# Fitting a nanobody to the strands and loop of a DUF4873 domain

How do you hold on to a patch of protein that offers so little grease? Our site, on a DUF4873 domain-containing protein from Streptomonospora, consisted of strands and a short proline-glycine loop. Its nonpolar surface came largely from prolines and alanines, set among acidic side chains and an arginine. A binder had to cover those small surfaces while accommodating the charges beside them.

The target sequence: MSGMGDDEEEYHGPADLDFGESTAAVEAHVAGHFDPLMGAYRWVGRVAASPRVAEAVAAGRTSVLLRTPGGHEGRGTLSGPDVWGGYRVEGTGAPPFAVPEVDPARD

The starting nanobody: EVQLVESGGGVVQPGGSLRLSCVASRISISSSSMAWYRQTPGNQRDWLATIFGSGSTYYADSVKGRFTVSRDNAKNTVYLQMNSLRPEDTALYYCRDLNRKYWGQGTLVTVSS

A model of the two together, with the target as the first chain:
């Protein structure tokens, strides 16, 4: 893992989107970094087209938990769809992937 | 009340096999993402394997190729088949419903010669 800098952690692979009352398996590509303007970790990415996601979004469900197989999860918001039928997802705080701990205040 | 109950733990020799079961009551787990974890004293629970509601399965590198997660929706049960067990696999094993965030009580697996 690199030290302090602009390095961006990412996850590319299968994930589970949880809409509360239902879930959908998706292919996701998400990445994140510490955002100094927000003072918080920010993550953003996309989930590939899925009929179940499209149905959930059409029903007004855009607040989600994105889970990856390693048991990490992040709370996010979907927006879209794009021209390919996929959706943008973004959140702040704990991301749905492992992040190396880098804390200048504690180093 | 919702319960997840693990069973199938025991004492085995290195190289042996065990099959753990996790039976759910009061909820259907057929559409849930379910996962297995293990814990040794003084440590956090380590993730081992996940089965998504879709049936897709994923594994931690430490157990890939040796452990297999599966489910039987008719029995409302998730399984962990553990092969080629090693002394370092000794731990308390838990199942978890990732959607509802319920944990089971754990079942002990001891691998020693």
């Amino acid at each position: 893992m690199s030290g302090m800098g602009d390095d961006e952690e990412e996850y590319h692979g299968p994930a589970d989107l949880d809409f509360g009352e239902s879930t959908a398996a998706v292919e996701a590509h998400v990445a994140g970094h510490f955002d100094p303007l927000m003072g918080a970790y920010r993550w953003v990415g996309r989930v590939a087209a899925s009929p179940r996601v499209a149905e959930a979004v059409a029903a007004g469900r855009t607040s989600v938990l994105l889970r990856t197989p390693g048991g990490h999860e992040g709370r996010g918001t979907l927006s879209g769809p794009d021209v390919w039928g996929g959706y943008r997802v973004e959140g702040t705080g704990a991301p749905p992937f492992a992040v190396p701990e880098v804390d200048p205040a504690r180093d | 009340e919702v319960q997840l109950v693990e069973s199938g733990g025991g004492v085995v020799q290195p190289g042996g096999s065990l099959r753990l079961s996790c039976v759910a009551s009061r909820i259907s787990i057929s559409s849930s993402s379910m996962a297995w974890y293990r814990q040794t004293p003084g440590n956090q629970r380590d993730w081992l394997a996940t089965i998504f509601g879709s049936g897709s399965t994923y594994y931690a590198d430490s157990v890939k190729g040796r452990f297999t997660v599966s489910r039987d929706n008719a029995k409302n049960t998730v399984y962990l088949q553990m092969n080629s067990l090693r002394p370092e696999d000794t731990a308390l094993y838990y199942c978890r419903d990732l959607n509802r965030k319920y944990w089971g009580q754990g079942t002990l697996v001891t691998v020693s010669s």

Residues are numbered sequentially along each chain, without an antibody numbering scheme. Every structure here was computed, and every binding outcome is a prediction drawn from those models.

At the start, the binder's W47, T50, F52 and Y58 gathered around target P69, with W47 and T50 hydrogen bonding to its backbone. Binder S33 hydrogen bonded to target D16, and CDR3 met target R67 and E73. Each variant was compared with the best design so far, the baseline.

## Y58V

Y58V, in the binder's CDR2, was predicted to boost binding. Valine lay against target P14 and P69 just as tyrosine had, so a small aliphatic group apparently sufficed for these proline rings. Elsewhere, binder L98 gained contact with target G71, and binder N99 with target R67, suggesting that the interface had resettled. This variant became the baseline.

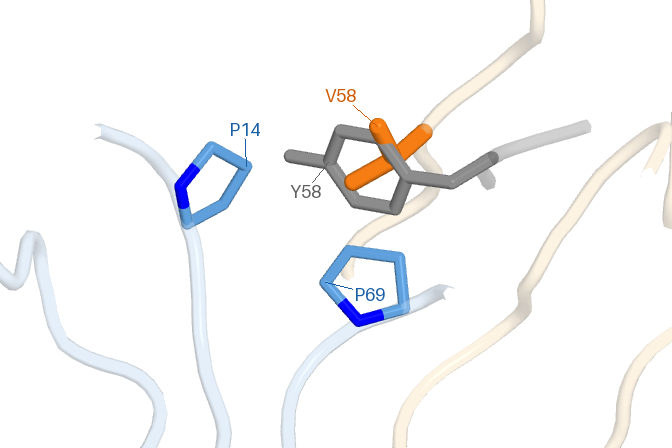
Y58V beside target P14 and P69, with the old side chain in gray, the new one in orange and target residues in blue. Throughout, dashed lines are the polar contacts of just the one model drawn; the text goes by what most predictions agree on, which may be fewer bonds.

## N99Y

In CDR3, N99Y ranked far lower and was dropped. The asparagine had rested against target R67 and hydrogen bonded to it, whereas tyrosine gave no reliable model of the complex. A bulky ring probably could not reproduce the small amide's fit to the arginine.

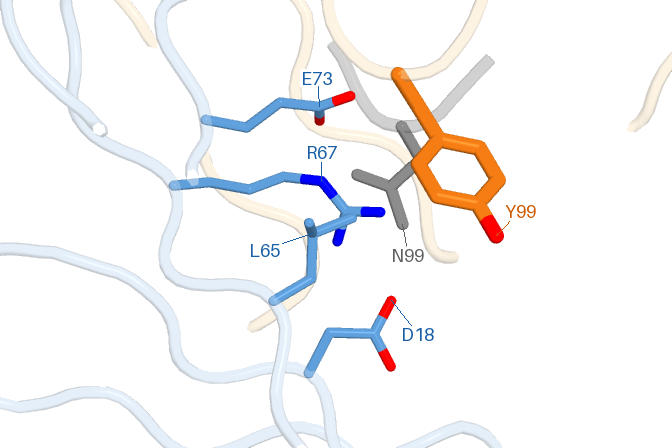
N99Y with target D18, L65, R67 and E73.

## F52L

The CDR2 variant F52L was expected to be a much weaker binder. Phenylalanine had spanned target P14, A15, D16 and P69, and with leucine the docking became uncertain. Leucine is hydrophobic too, but may lack the broad, flat face needed to bridge strand and loop. F52 stayed.

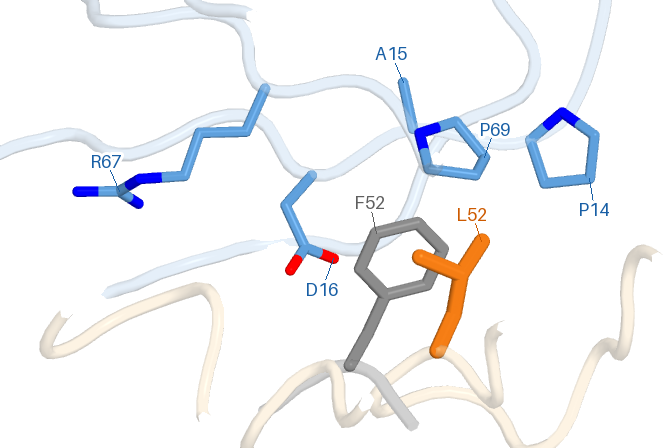
F52L with target P14, A15, D16, R67 and P69.

## V58I

V58I was predicted to bind far worse. Valine's contacts with target P14 and P69 gave way to a complex that could not be placed with confidence. Simple crowding is an unsatisfying explanation, since the larger tyrosine had fitted here. Shape may matter, but the contacts did not settle it, and we kept valine.

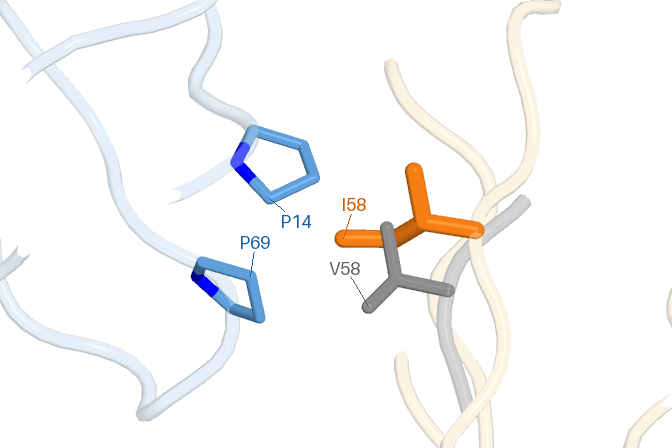
V58I beside target P14 and P69.

## F52Y

F52Y was predicted to diminish binding sharply, leaving the baseline unchanged. It preserved the ring that had covered target P14, A15, D16 and P69, yet yielded no trustworthy arrangement. The added hydroxyl may have lacked room or a polar partner. Together with leucine, this suggested a preference for an unadorned aromatic ring.

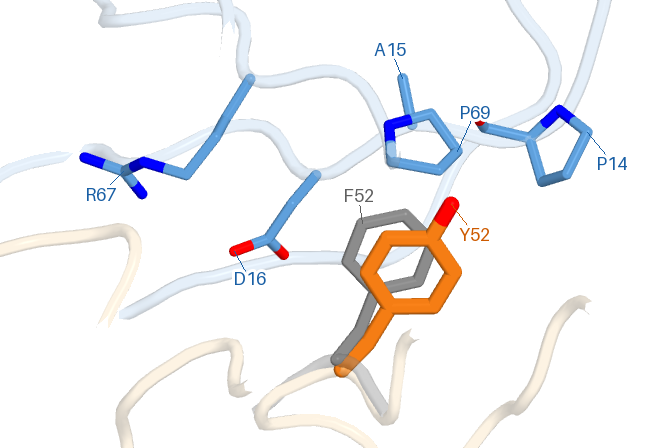
F52Y, laid onto the earlier design's pose, with target P14, A15, D16, R67 and P69.

## L98R

Back in CDR3, L98R ranked far lower and was discarded. Leucine had touched target R67 and G71, while its backbone hydrogen bonded to R67. With arginine, no dependable complex emerged. A long, positive side chain beside the target's own arginine could suffer both crowding and repulsion.

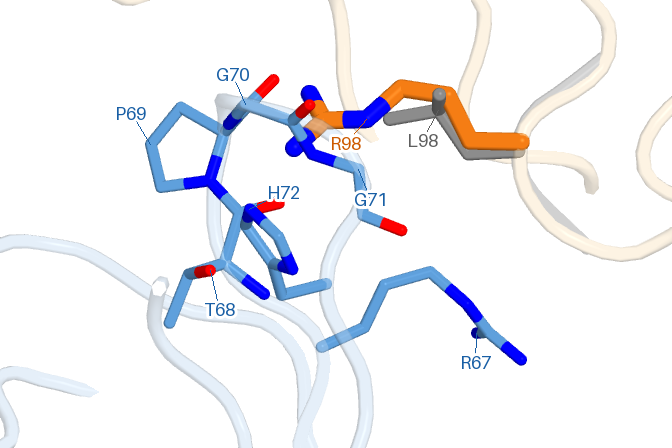
L98R, laid onto the earlier design's pose, with target R67 and the stretch through H72.

## L98F

We also expected a much weaker binder from L98F, and set it aside. The model no longer settled on a binding mode, where leucine had fitted against target R67 and G71. Phenylalanine adds no charge, so its larger, rigid ring was the likelier difficulty.

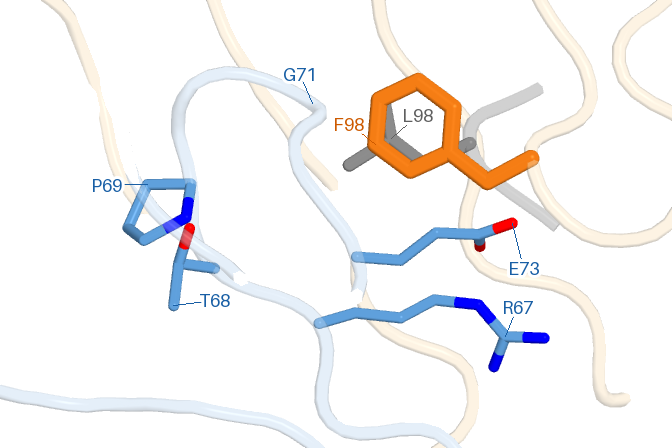
L98F with target R67, T68, P69, G71 and E73.

## L98Q

L98Q was predicted to bind much worse, so leucine remained. Glutamine could in principle hydrogen bond to target R67, but no credible interface replaced leucine's contacts with R67 and G71. Like arginine and phenylalanine, it extends farther than leucine, hinting at limited room.

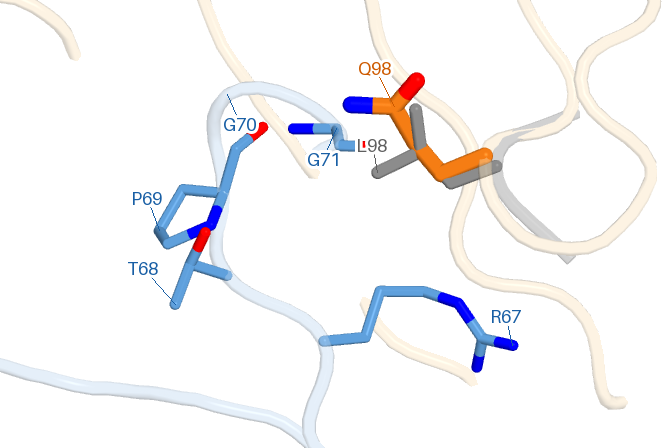
L98Q, laid onto the earlier design's pose, with target R67, T68, P69, G70 and G71.

## A35P

A35P, in CDR1, ranked far below the baseline and was abandoned. Alanine had only grazed target P69, so losing that contact hardly explains why the binder's placement became doubtful. Proline removes a backbone NH and restricts the chain, and it may have disturbed the nanobody's own strand.

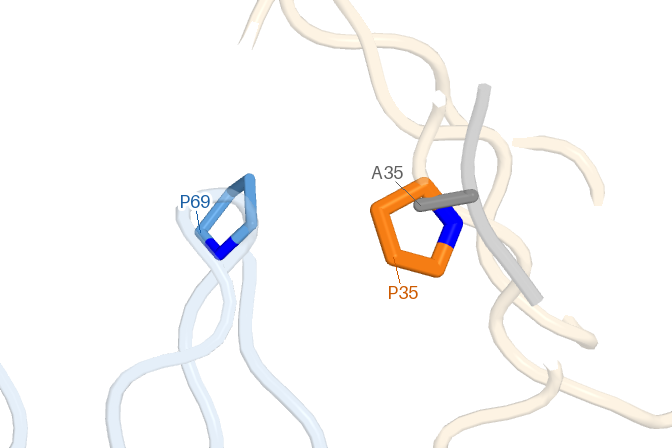
A35P near target P69.

## S54R

The CDR2 mutation S54R was predicted to diminish binding greatly and was not kept. Serine had just brushed target A25, and arginine left the complex poorly defined. Light contact need not mean spare room: this turn may have sat too near the target for a long, charged side chain.

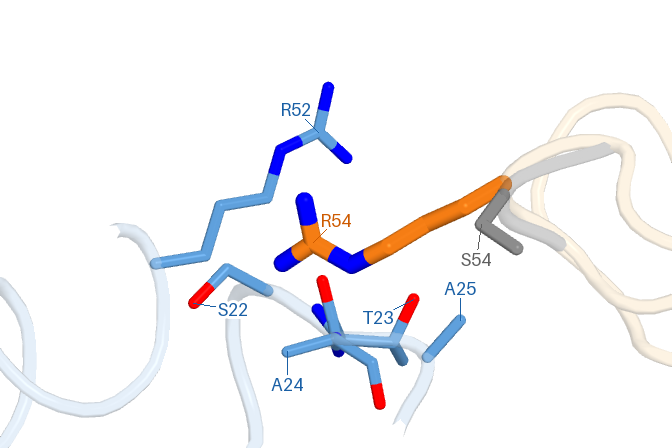
S54R, laid onto the earlier design's pose, with target S22, T23, A24, A25 and R52.

## T50N

With T50N, also in CDR2, the nanobody was expected to be a far weaker binder. Threonine had both leaned on target P69 and hydrogen bonded to its backbone, while asparagine produced no convincing fit. An amide can donate a hydrogen bond, but perhaps not with the geometry this arrangement required. Threonine stayed.

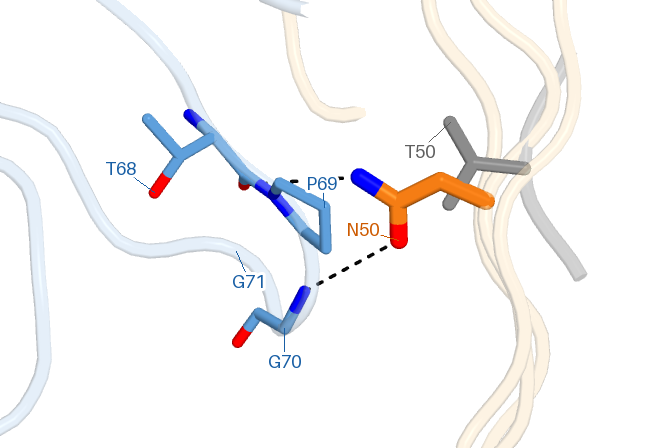
T50N with target T68, P69, G70 and G71.

## T50I

T50I ranked much lower and was rejected as well. Isoleucine retains threonine's branching but has no hydroxyl to offer the backbone of target P69, and its docking was unresolved. In this baseline, the position seemed to favor threonine's particular combination of compactness and polarity.

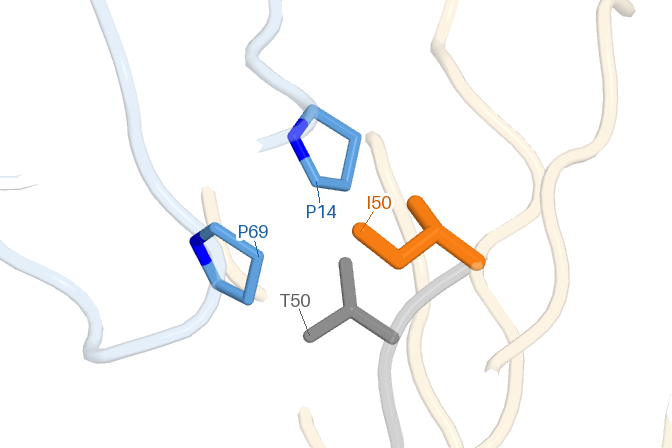
T50I near target P14 and P69.

## S56L

S56L, in CDR2, was predicted to bind better and became the baseline. Serine had made glancing contact with target A25, and leucine made similarly light contact with target P14. Extra nonpolar surface near a proline is a plausible benefit, although so faint a contact explains little.

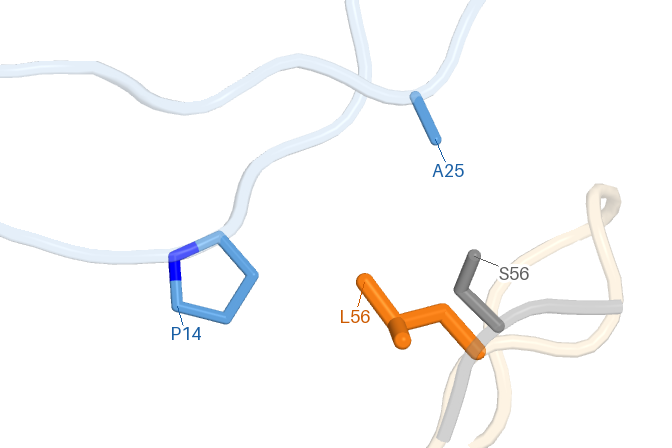
S56L beside target P14 and A25.

## N99D

For N99D the prediction was far worse binding, and asparagine was retained. Aspartate might seem a natural partner for target R67, yet asparagine's hydrogen bond and packing there gave way to an uncertain complex. Target D18 may have repelled the new charge. With tyrosine also disfavored, the position appeared to want a small, neutral amide.

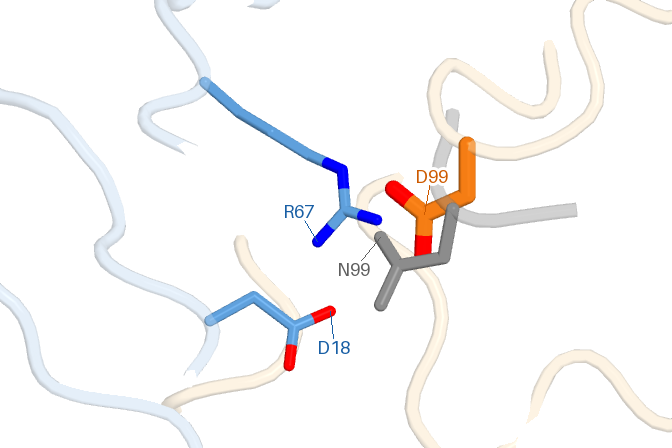
N99D with target D18 and R67.

## L98D

L98D was predicted to boost binding greatly and became the baseline. By this point leucine packed only against target G71, and aspartate did the same. The changes lay elsewhere. Binder F52 gained contact with target R67, and the backbones of binder G53 and S54 hydrogen bonded to target D16. Meanwhile, binder S33 lost its hydrogen bond to D16, and binder W47 and T50 lost theirs to the target's P69 backbone.

Unlike arginine, phenylalanine and glutamine, tried on an earlier baseline, aspartate is both short and negative. That may have suited the neighborhood of R67 and let the binder reseat, although the model showed no salt bridge from D98.

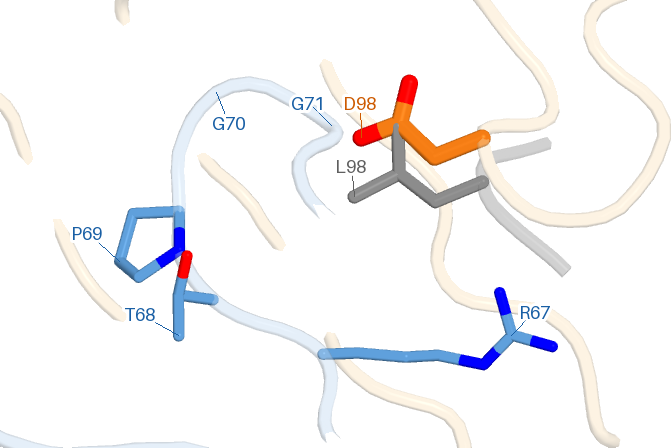
L98D with target R67, T68, P69, G70 and G71.

## T50Q

T50Q ranked about level with the baseline and was not adopted. Threonine now only skimmed target P69 and G70. Glutamine hydrogen bonded to the G70 backbone, but binder G53 lost its backbone bond to target D16, so the two changes may have cancelled. Position 50 had perhaps become more tolerant once threonine's own hydrogen bond was gone.

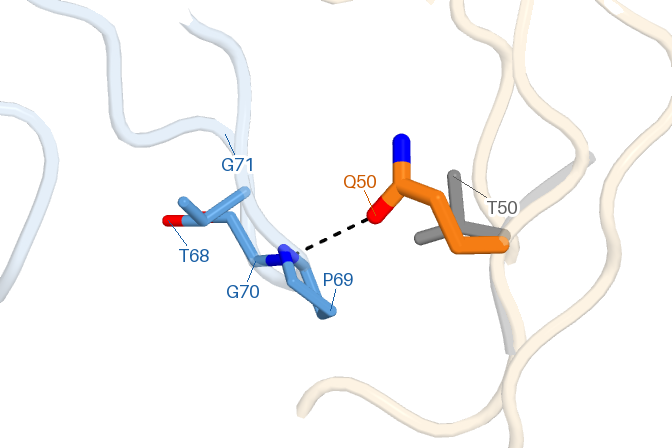
T50Q with target T68, P69, G70 and G71.

## What this target wants

The best design carried Y58V, S56L and L98D. It ranked far higher than the starting nanobody, and its interface was modelled with confidence.

Its sequence: EVQLVESGGGVVQPGGSLRLSCVASRISISSSSMAWYRQTPGNQRDWLATIFGSGLTVYADSVKGRFTVSRDNAKNTVYLQMNSLRPEDTALYYCRDDNRKYWGQGTLVTVSS

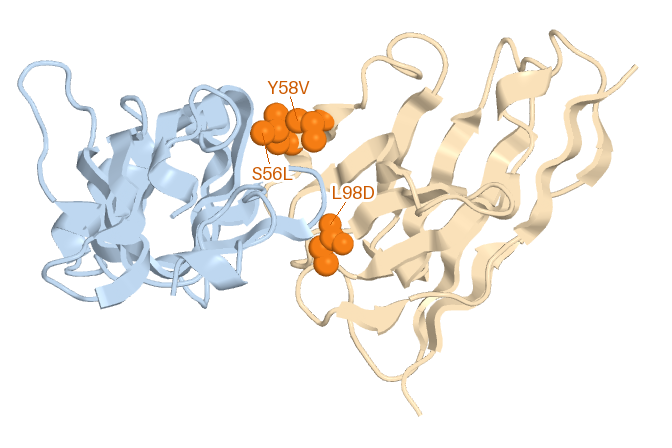
The whole final complex, with the target in pale blue, the binder in pale orange and side chains that differ from the start as orange spheres.

The predictions favored a close-fitting nonpolar cover for the target's prolines. In the final model, binder F52 lay across target A15, D16, R67, T68 and P69, and phenylalanine was preferred to leucine or tyrosine. Valine at binder position 58 met P14 and P69, leucine at 56 met P14 and A25, and framework W47 covered P69 and G70.

Around that cover, they favored compact polar groups. The binder's G53 and S54 offered backbone hydrogen bonds to target D16, with S54 also bonding to T23. Binder position 98 did best with a short acid against target G71, and position 99 with a neutral amide against target R67. Binder K101 formed a salt bridge with target E73, and binder Y37 hydrogen bonded to the G70 backbone, though neither was varied.

In the binder, the predictions argued against longer side chains at 98, an acid or a bulky ring at 99, arginine at 54, proline at 35 and isoleucine at 58. At 50, threonine beat asparagine and isoleucine, and glutamine later merely matched it. Above all, they favored placing charge precisely: aspartate was predicted to help greatly at 98 and to hurt greatly just one residue along.